# Tuning a minibinder against a UPF0102 protein

The target was UPF0102 protein UT39_C0006G0036 from Candidatus Woesebacteria.

Target sequence: MKKNSSDKGKVGESYASLLLKKNGYKIVNKNFRSRFGEIDIVAEKDGYTYFCEVKTRWGVSFGHPEEAVNKLKLDKIKKTIDYYLQQKSGSYTSARILVIAQIINNGSLAYQKLIIVD

Starting minibinder sequence: MKLEDRVKARYEKSGRLTIRLTGKDGITEIEKPIPKEKVSKEALREELRRHASFAINLIEATEDEVVEVMSKAAKEALK

A model of the two together, with the target as the first chain:
């Protein structure tokens, strides 16, 4: 399998990870994959589990970054969350979906938006 | 810098709250659904408490200060 897809992907996740750690989140998993989809970051704070999707756009040609997370992707994320929780011995926990939309311009982070879906 | 320049909020009648946090290193926005029936200060405080350390760490504000900004935005939008 080719893993050369991106220094860009690693950069985007690095910014999101640093933001979460700086704000007291404990990152418990990265790049969790299932047959239903992927979760970029799983983090815990204050008794909640946050399932984080990181969306990164590059350059100044910019639409609405929040619209990059559509309903179809949210459905896949929800299914992957259910799978993740099932692997955790069926324990019910308070879960939230967190979307981090970022714009990186010329290698610098210009903008972040955090969207709490539920 | 005044608190209102560091913390701004917008509430839409559709039931969406957006909070903009302006810090030294950039701008962070937080967007979440809050139904119009749940915009009382107590309800907003409970929602902020779930994210209070996050918001406070970004802009060094108290819970009460942020709740006031959110409540004011909701009242203005629902006039």

All structures and effects on binding were computed, and none was tested by experiment.

## Step 1: Glu29Arg

Under Glu29Arg, the interface was predicted to become weaker than that of the starting design, which served as the first baseline. The mutation reversed a charge on strand 3 of the binder. Neither design could be placed reliably on the target, so no contact could explain the loss, and the mutation was dropped.

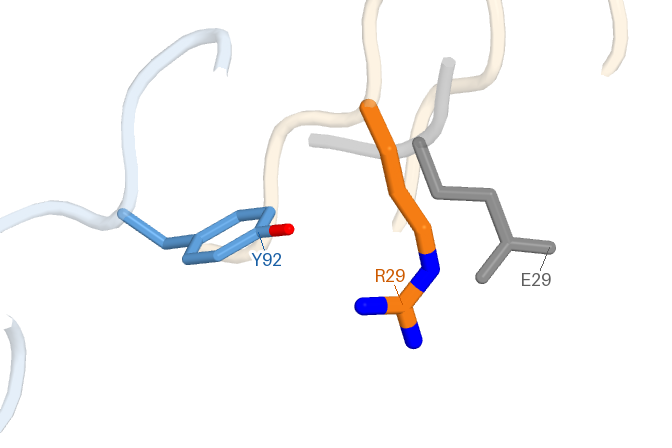
Glu29Arg is shown with target Tyr92, with the old side chain in gray, the new one in orange and the target in blue. Each close-up shows one of several predicted models, with close polar atoms joined by dashes; the text follows the consensus of the predictions, so the two can differ.

## Step 2: Glu31Arg

Relative to the baseline, Glu31Arg reduced predicted binding. This was the same exchange of acid for base, two residues along strand 3 and therefore on the same face of it. The binding mode was uncertain before and after, leaving the cause unknown. Glu31 stayed.

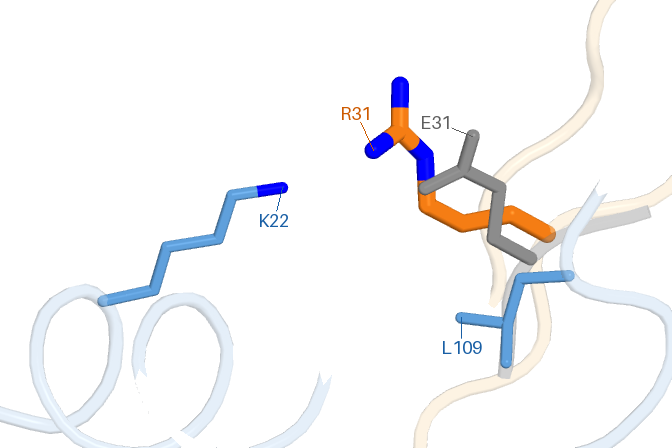
Glu31Arg is shown with target Lys22 and Leu109, the old binder overlaid on the new pose.

## Step 3: Thr28Asn

With Thr28Asn, the binder was expected to grip the target less well. Threonine branches at its beta carbon and generally suits a strand better than asparagine, so the mutation may have unsettled strand 3. Neither model offered dependable contacts to weigh against that idea, and the baseline was retained.

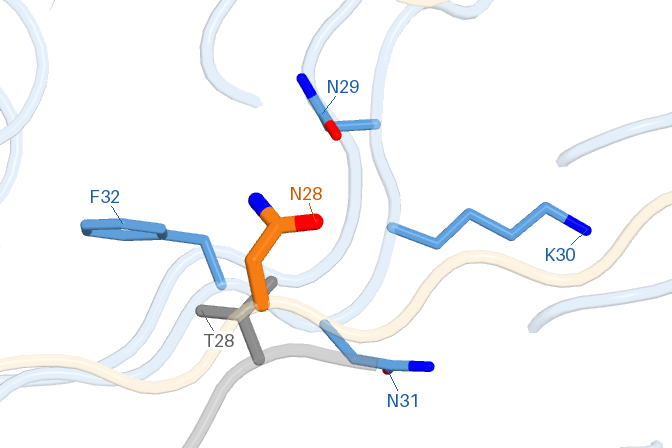
Thr28Asn is shown with target Asn29, Lys30, Asn31 and Phe32.

## Step 4: Glu29Asn + Arg50Lys

The binder was changed by Glu29Asn + Arg50Lys, and computed binding was impaired. One mutation removed a negative charge from strand 3, while the other kept a positive charge on helix 1 in a smaller group. With the interface unresolved, the loss could not be assigned to either, and both were discarded.

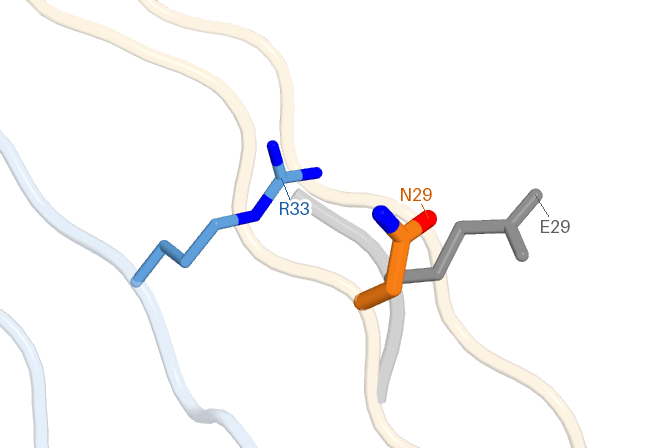
Glu29Asn is shown with target Arg33, the old binder overlaid on the new pose.

## Step 5: Phe54Tyr

Judged against the baseline, the Phe54Tyr variant's modeled hold was neither noticeably firmer nor looser. Tyrosine preserved the aromatic ring on helix 1 and added a hydroxyl. The binder's placement remained doubtful, so this said little about the ring's surroundings. Phenylalanine was kept.

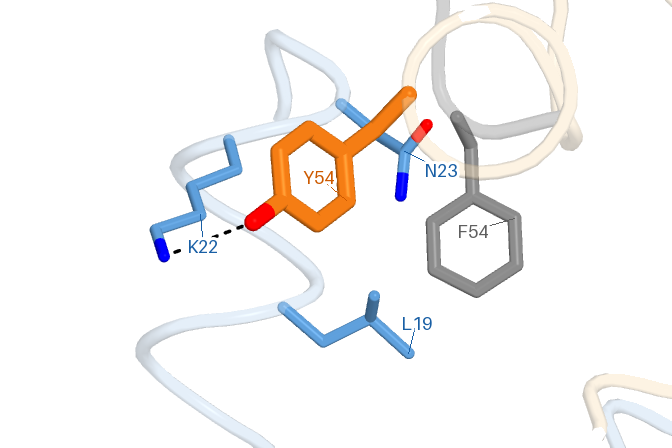
Phe54Tyr is shown with target Leu19, Lys22 and Asn23.

## Step 6: Glu31Thr

Grafting Glu31Thr onto the baseline loosened its predicted grip. A neutral residue well suited to strands had now fallen short at this strand 3 position, as arginine had. That suggested some value in the glutamate itself, although no trustworthy contacts supported the inference. The mutation was set aside.

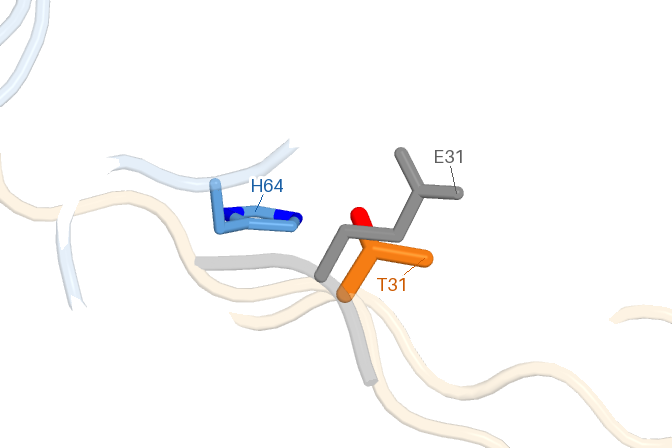
Glu31Thr is shown with target His64, the old binder overlaid on the new pose.

## Step 7: Glu29Phe

Under Glu29Phe, the modeled interface became weaker. An aromatic ring can bury considerable nonpolar surface, but it cannot replace a carboxylate's ionic and hydrogen bonds. Whether that mattered on strand 3 was unclear, because the binder still had no well-defined site. The baseline stood.

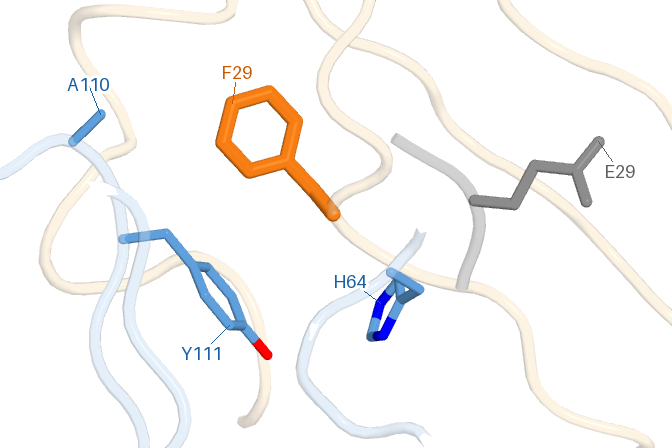
Glu29Phe is shown with target His64, Ala110 and Tyr111.

## Step 8: Thr28Leu

What Thr28Leu did to predicted binding was reduce it. Leucine, like asparagine before it, lacked threonine's beta branch and hydroxyl, so either feature may have been useful on strand 3. The complexes were too uncertain to distinguish these explanations, and Thr28 remained.

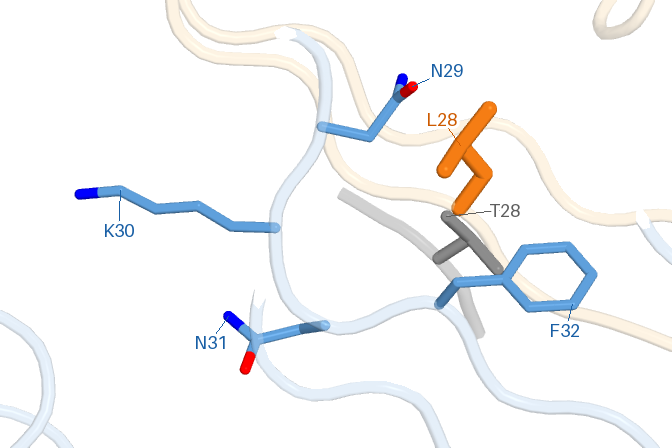
Thr28Leu is shown with target Asn29, Lys30, Asn31 and Phe32.

## Step 9: Arg50Glu

With Arg50Glu, the binder was predicted to grip the target better. This charge reversal on helix 1 gave the first complex definite enough to interpret. Binder Glu50 formed a backbone hydrogen bond with target Lys45, although it also lay near the like charge of target Asp46.

Those mixed contacts did not fully explain the gain, and the arginine had no reliable ones for comparison. The mutation may have helped by favoring one arrangement of the proteins over its competitors. It became part of the baseline.

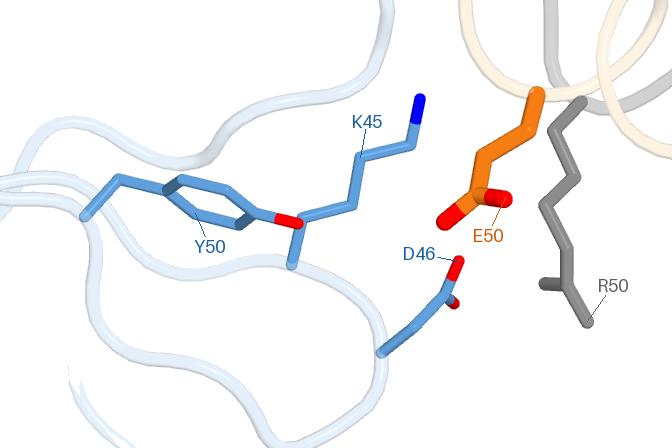
Arg50Glu is shown with target Lys45, Asp46 and Tyr50, the old binder overlaid on the new pose.

## Step 10: Thr18Ile

The binder was changed by Thr18Ile, and a severe impairment of predicted binding followed. On strand 2, Thr18 had only grazed target Lys113, yet with isoleucine the binder lost its defined placement. So slight a contact did not account for the result. Both residues are beta-branched, which pointed tentatively to the lost hydroxyl or the added bulk. The mutation was rejected.

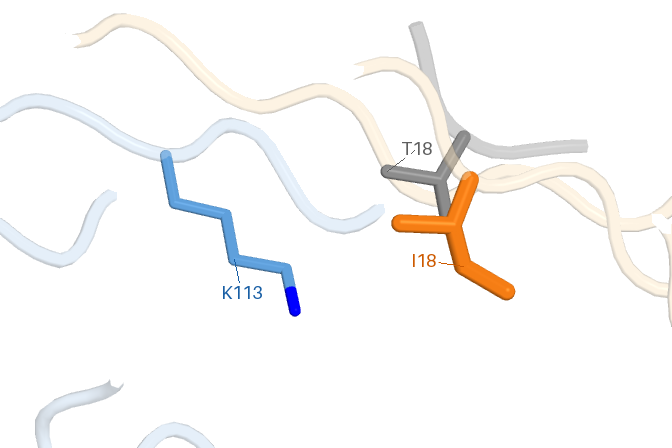
Thr18Ile is shown with target Lys113.

## Step 11: Glu29Phe + Glu50Ala

Judged against the baseline, the Glu29Phe + Glu50Ala variant's computed hold was far looser. Binder Glu29 had formed a salt bridge with target Lys113 and a hydrogen bond with target Tyr111, while resting against both. Its backbone had also paired with that of target Gln112 and Leu114, joining strand 3 to a target strand. Binder Glu50 had supplied the bond to target Lys45.

The variant had no dependable binding mode. Phenylalanine could not reproduce the polar side-chain contacts of Glu29, a plausible cost, but alanine simultaneously removed the glutamate gained in step 9. Neither mutation could be blamed alone, and neither was carried forward.

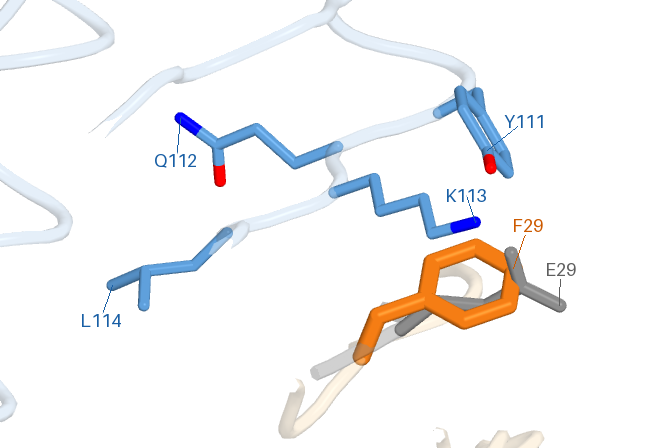
Glu29Phe is shown with target Tyr111, Gln112, Lys113 and Leu114, the variant overlaid on the earlier pose.

## Step 12: His51Tyr

Grafting His51Tyr onto the baseline improved its predicted grip. On helix 1, histidine had hydrogen-bonded to target Tyr25 and leaned against target Ile116, whereas the tyrosine made no persistent target contact.

The new contacts appeared a helical turn away. Binder Phe54 left target Lys22 and settled against target Tyr25 and Leu114. Meanwhile, binder Glu50 lost both its bond to target Lys45 and its unfavorable proximity to target Asp46. The larger ring at position 51 may have shifted how the helix sat, giving Phe54 more hydrophobic surroundings. His51Tyr joined Arg50Glu in the baseline.

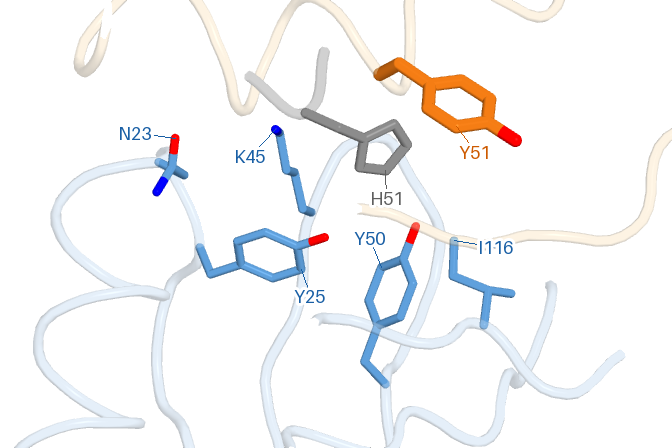
His51Tyr is shown with target Asn23, Tyr25, Lys45, Tyr50 and Ile116.

## Step 13: Ala55Gly

Under Ala55Gly, the interface was predicted to become much weaker. Binder Ala55 had merely brushed target Asn23, but the glycine variant could no longer be positioned with confidence. Alanine favors helices, while glycine makes the backbone more flexible, so a less stable helix 1 seemed a likelier cause than the lost contact. Alanine was retained.

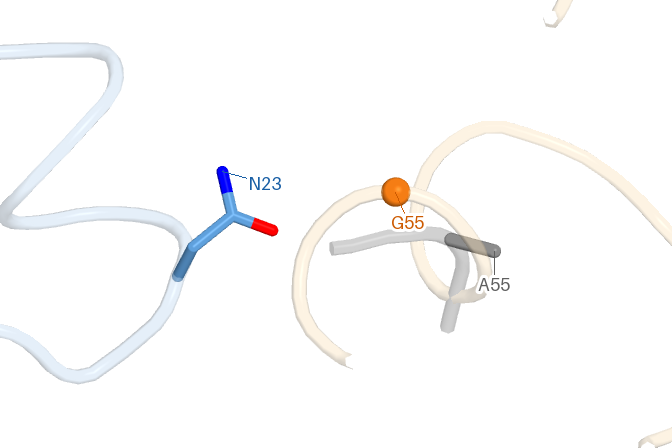
Ala55Gly is shown with target Asn23.

## Step 14: Lys41Glu + Glu50Arg

Relative to the baseline, Lys41Glu + Glu50Arg improved computed binding. Both mutations lay on helix 1, where position 41 had no lasting target contact as either residue. Binder Glu50 had by now formed a salt bridge with target Arg96. Restoring arginine gave up that bridge and put like charges close together, but its long side chain lay against target Tyr48.

Nearby, binder Glu47 took over the salt bridge to target Arg96, and binder Tyr51 gained a hydrogen bond to that arginine along with packing against target Tyr50. This network plausibly outweighed the repulsion, although the contributions of the two mutations were not separated. Both entered the baseline, undoing step 9 and suggesting that the preferred residue at position 50 depended on the rest of the helix.

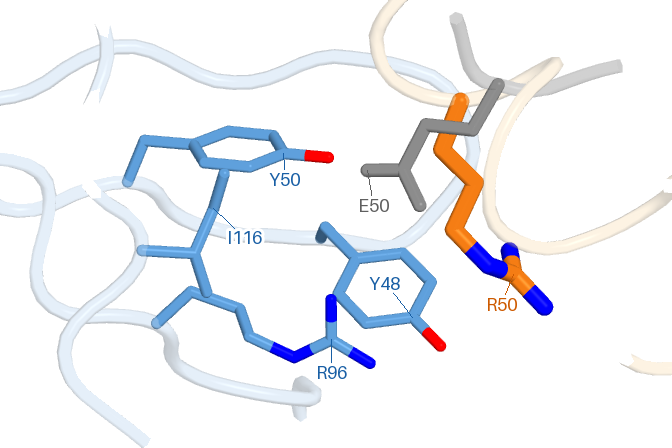
Glu50Arg is shown with target Tyr48, Tyr50, Arg96 and Ile116.

## Step 15: Ala55Gly

With Ala55Gly, the updated baseline was expected to grip the target far less well. This time Ala55 had no consistent target contact to lose, yet removing its methyl group again left the binding mode unresolved. The repeat strengthened the inference that alanine supported the binder's own helix or internal packing. The mutation was dropped.

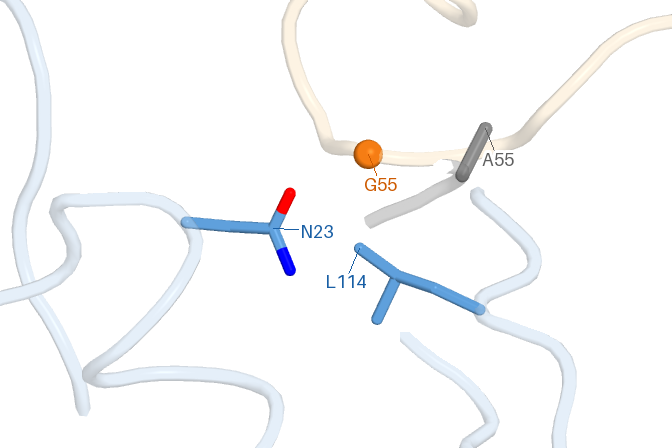
Ala55Gly is shown with target Asn23 and Leu114.

## Step 16: Phe54His

The binder was changed by Phe54His, and predicted binding was greatly impaired. On helix 1, Phe54 had nestled among target Leu20, Tyr25 and Leu114. The smaller, more polar histidine only skimmed target Lys22 and Asn23, probably because it suited that hydrophobic patch poorly.

Binder Glu47 also lost its bridge to target Arg96, and binder Arg50 left target Tyr48. In exchange, binder Ile30 and Pro33 met target Leu114 and Ile116, respectively, and binder Lys32 was no longer near the like charge of target Arg96. These changes evidently did not compensate, and Phe54 stayed.

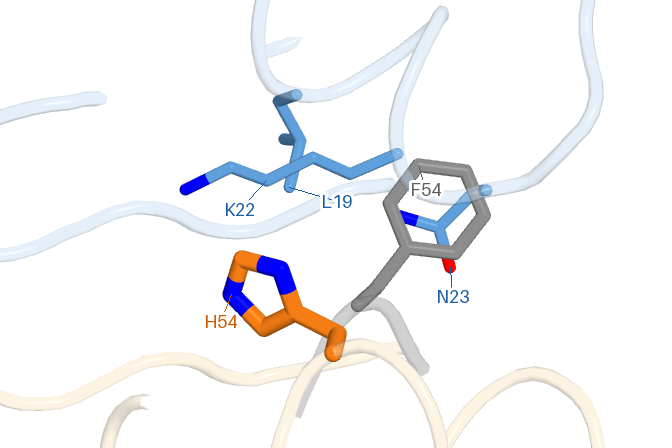
Phe54His is shown with target Leu19, Lys22 and Asn23, the old binder overlaid on the new pose.

## The resulting design

The best design came from step 14 and was predicted to bind far better than the start, with a confidently modeled interface. Because position 50 had returned to arginine, its net mutations were Lys41Glu + His51Tyr.

Final sequence: MKLEDRVKARYEKSGRLTIRLTGKDGITEIEKPIPKEKVSEEALREELRRYASFAINLIEATEDEVVEVMSKAAKEALK

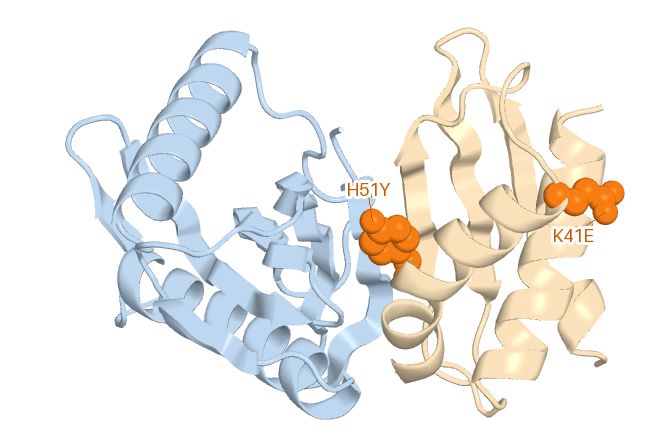
The whole final complex is shown with the target in pale blue, the binder in pale orange and the side chains that differ from the start as orange spheres.

## What this target wanted from a binder

The predictions favored a binder strand paired with the target strand spanning Ala110 to Ile116, through backbone hydrogen bonds from binder Ile27, Glu29 and Glu31. Glutamate suited positions 29 and 31, where both side chains formed salt bridges with target Lys113 despite the nearby target Glu67. Every variant replacing either one fared worse, although most were compared before the binding mode was clear.

On helix 1, the models favored a hydrophobic aromatic ring at position 54, facing target Leu20, Tyr25 and Leu114. They also preferred tyrosine to histidine at position 51, where it ultimately met target Tyr50, Arg96 and Ile116. In the best design, an acid at binder position 47 paired with target Arg96, and binder Arg50 rested on target Tyr48. That arginine was favored together with Glu41 and with Tyr51 already present, so no general charge rule emerged for position 50.

The predictions argued against removing the acids at binder positions 29 and 31, or placing histidine at 54. They also disfavored isoleucine at 18, glycine at 55 and, on less certain models, asparagine or leucine at 28. Small residues that hardly met the target were still worth preserving, possibly because they kept the binding strand and helix in shape.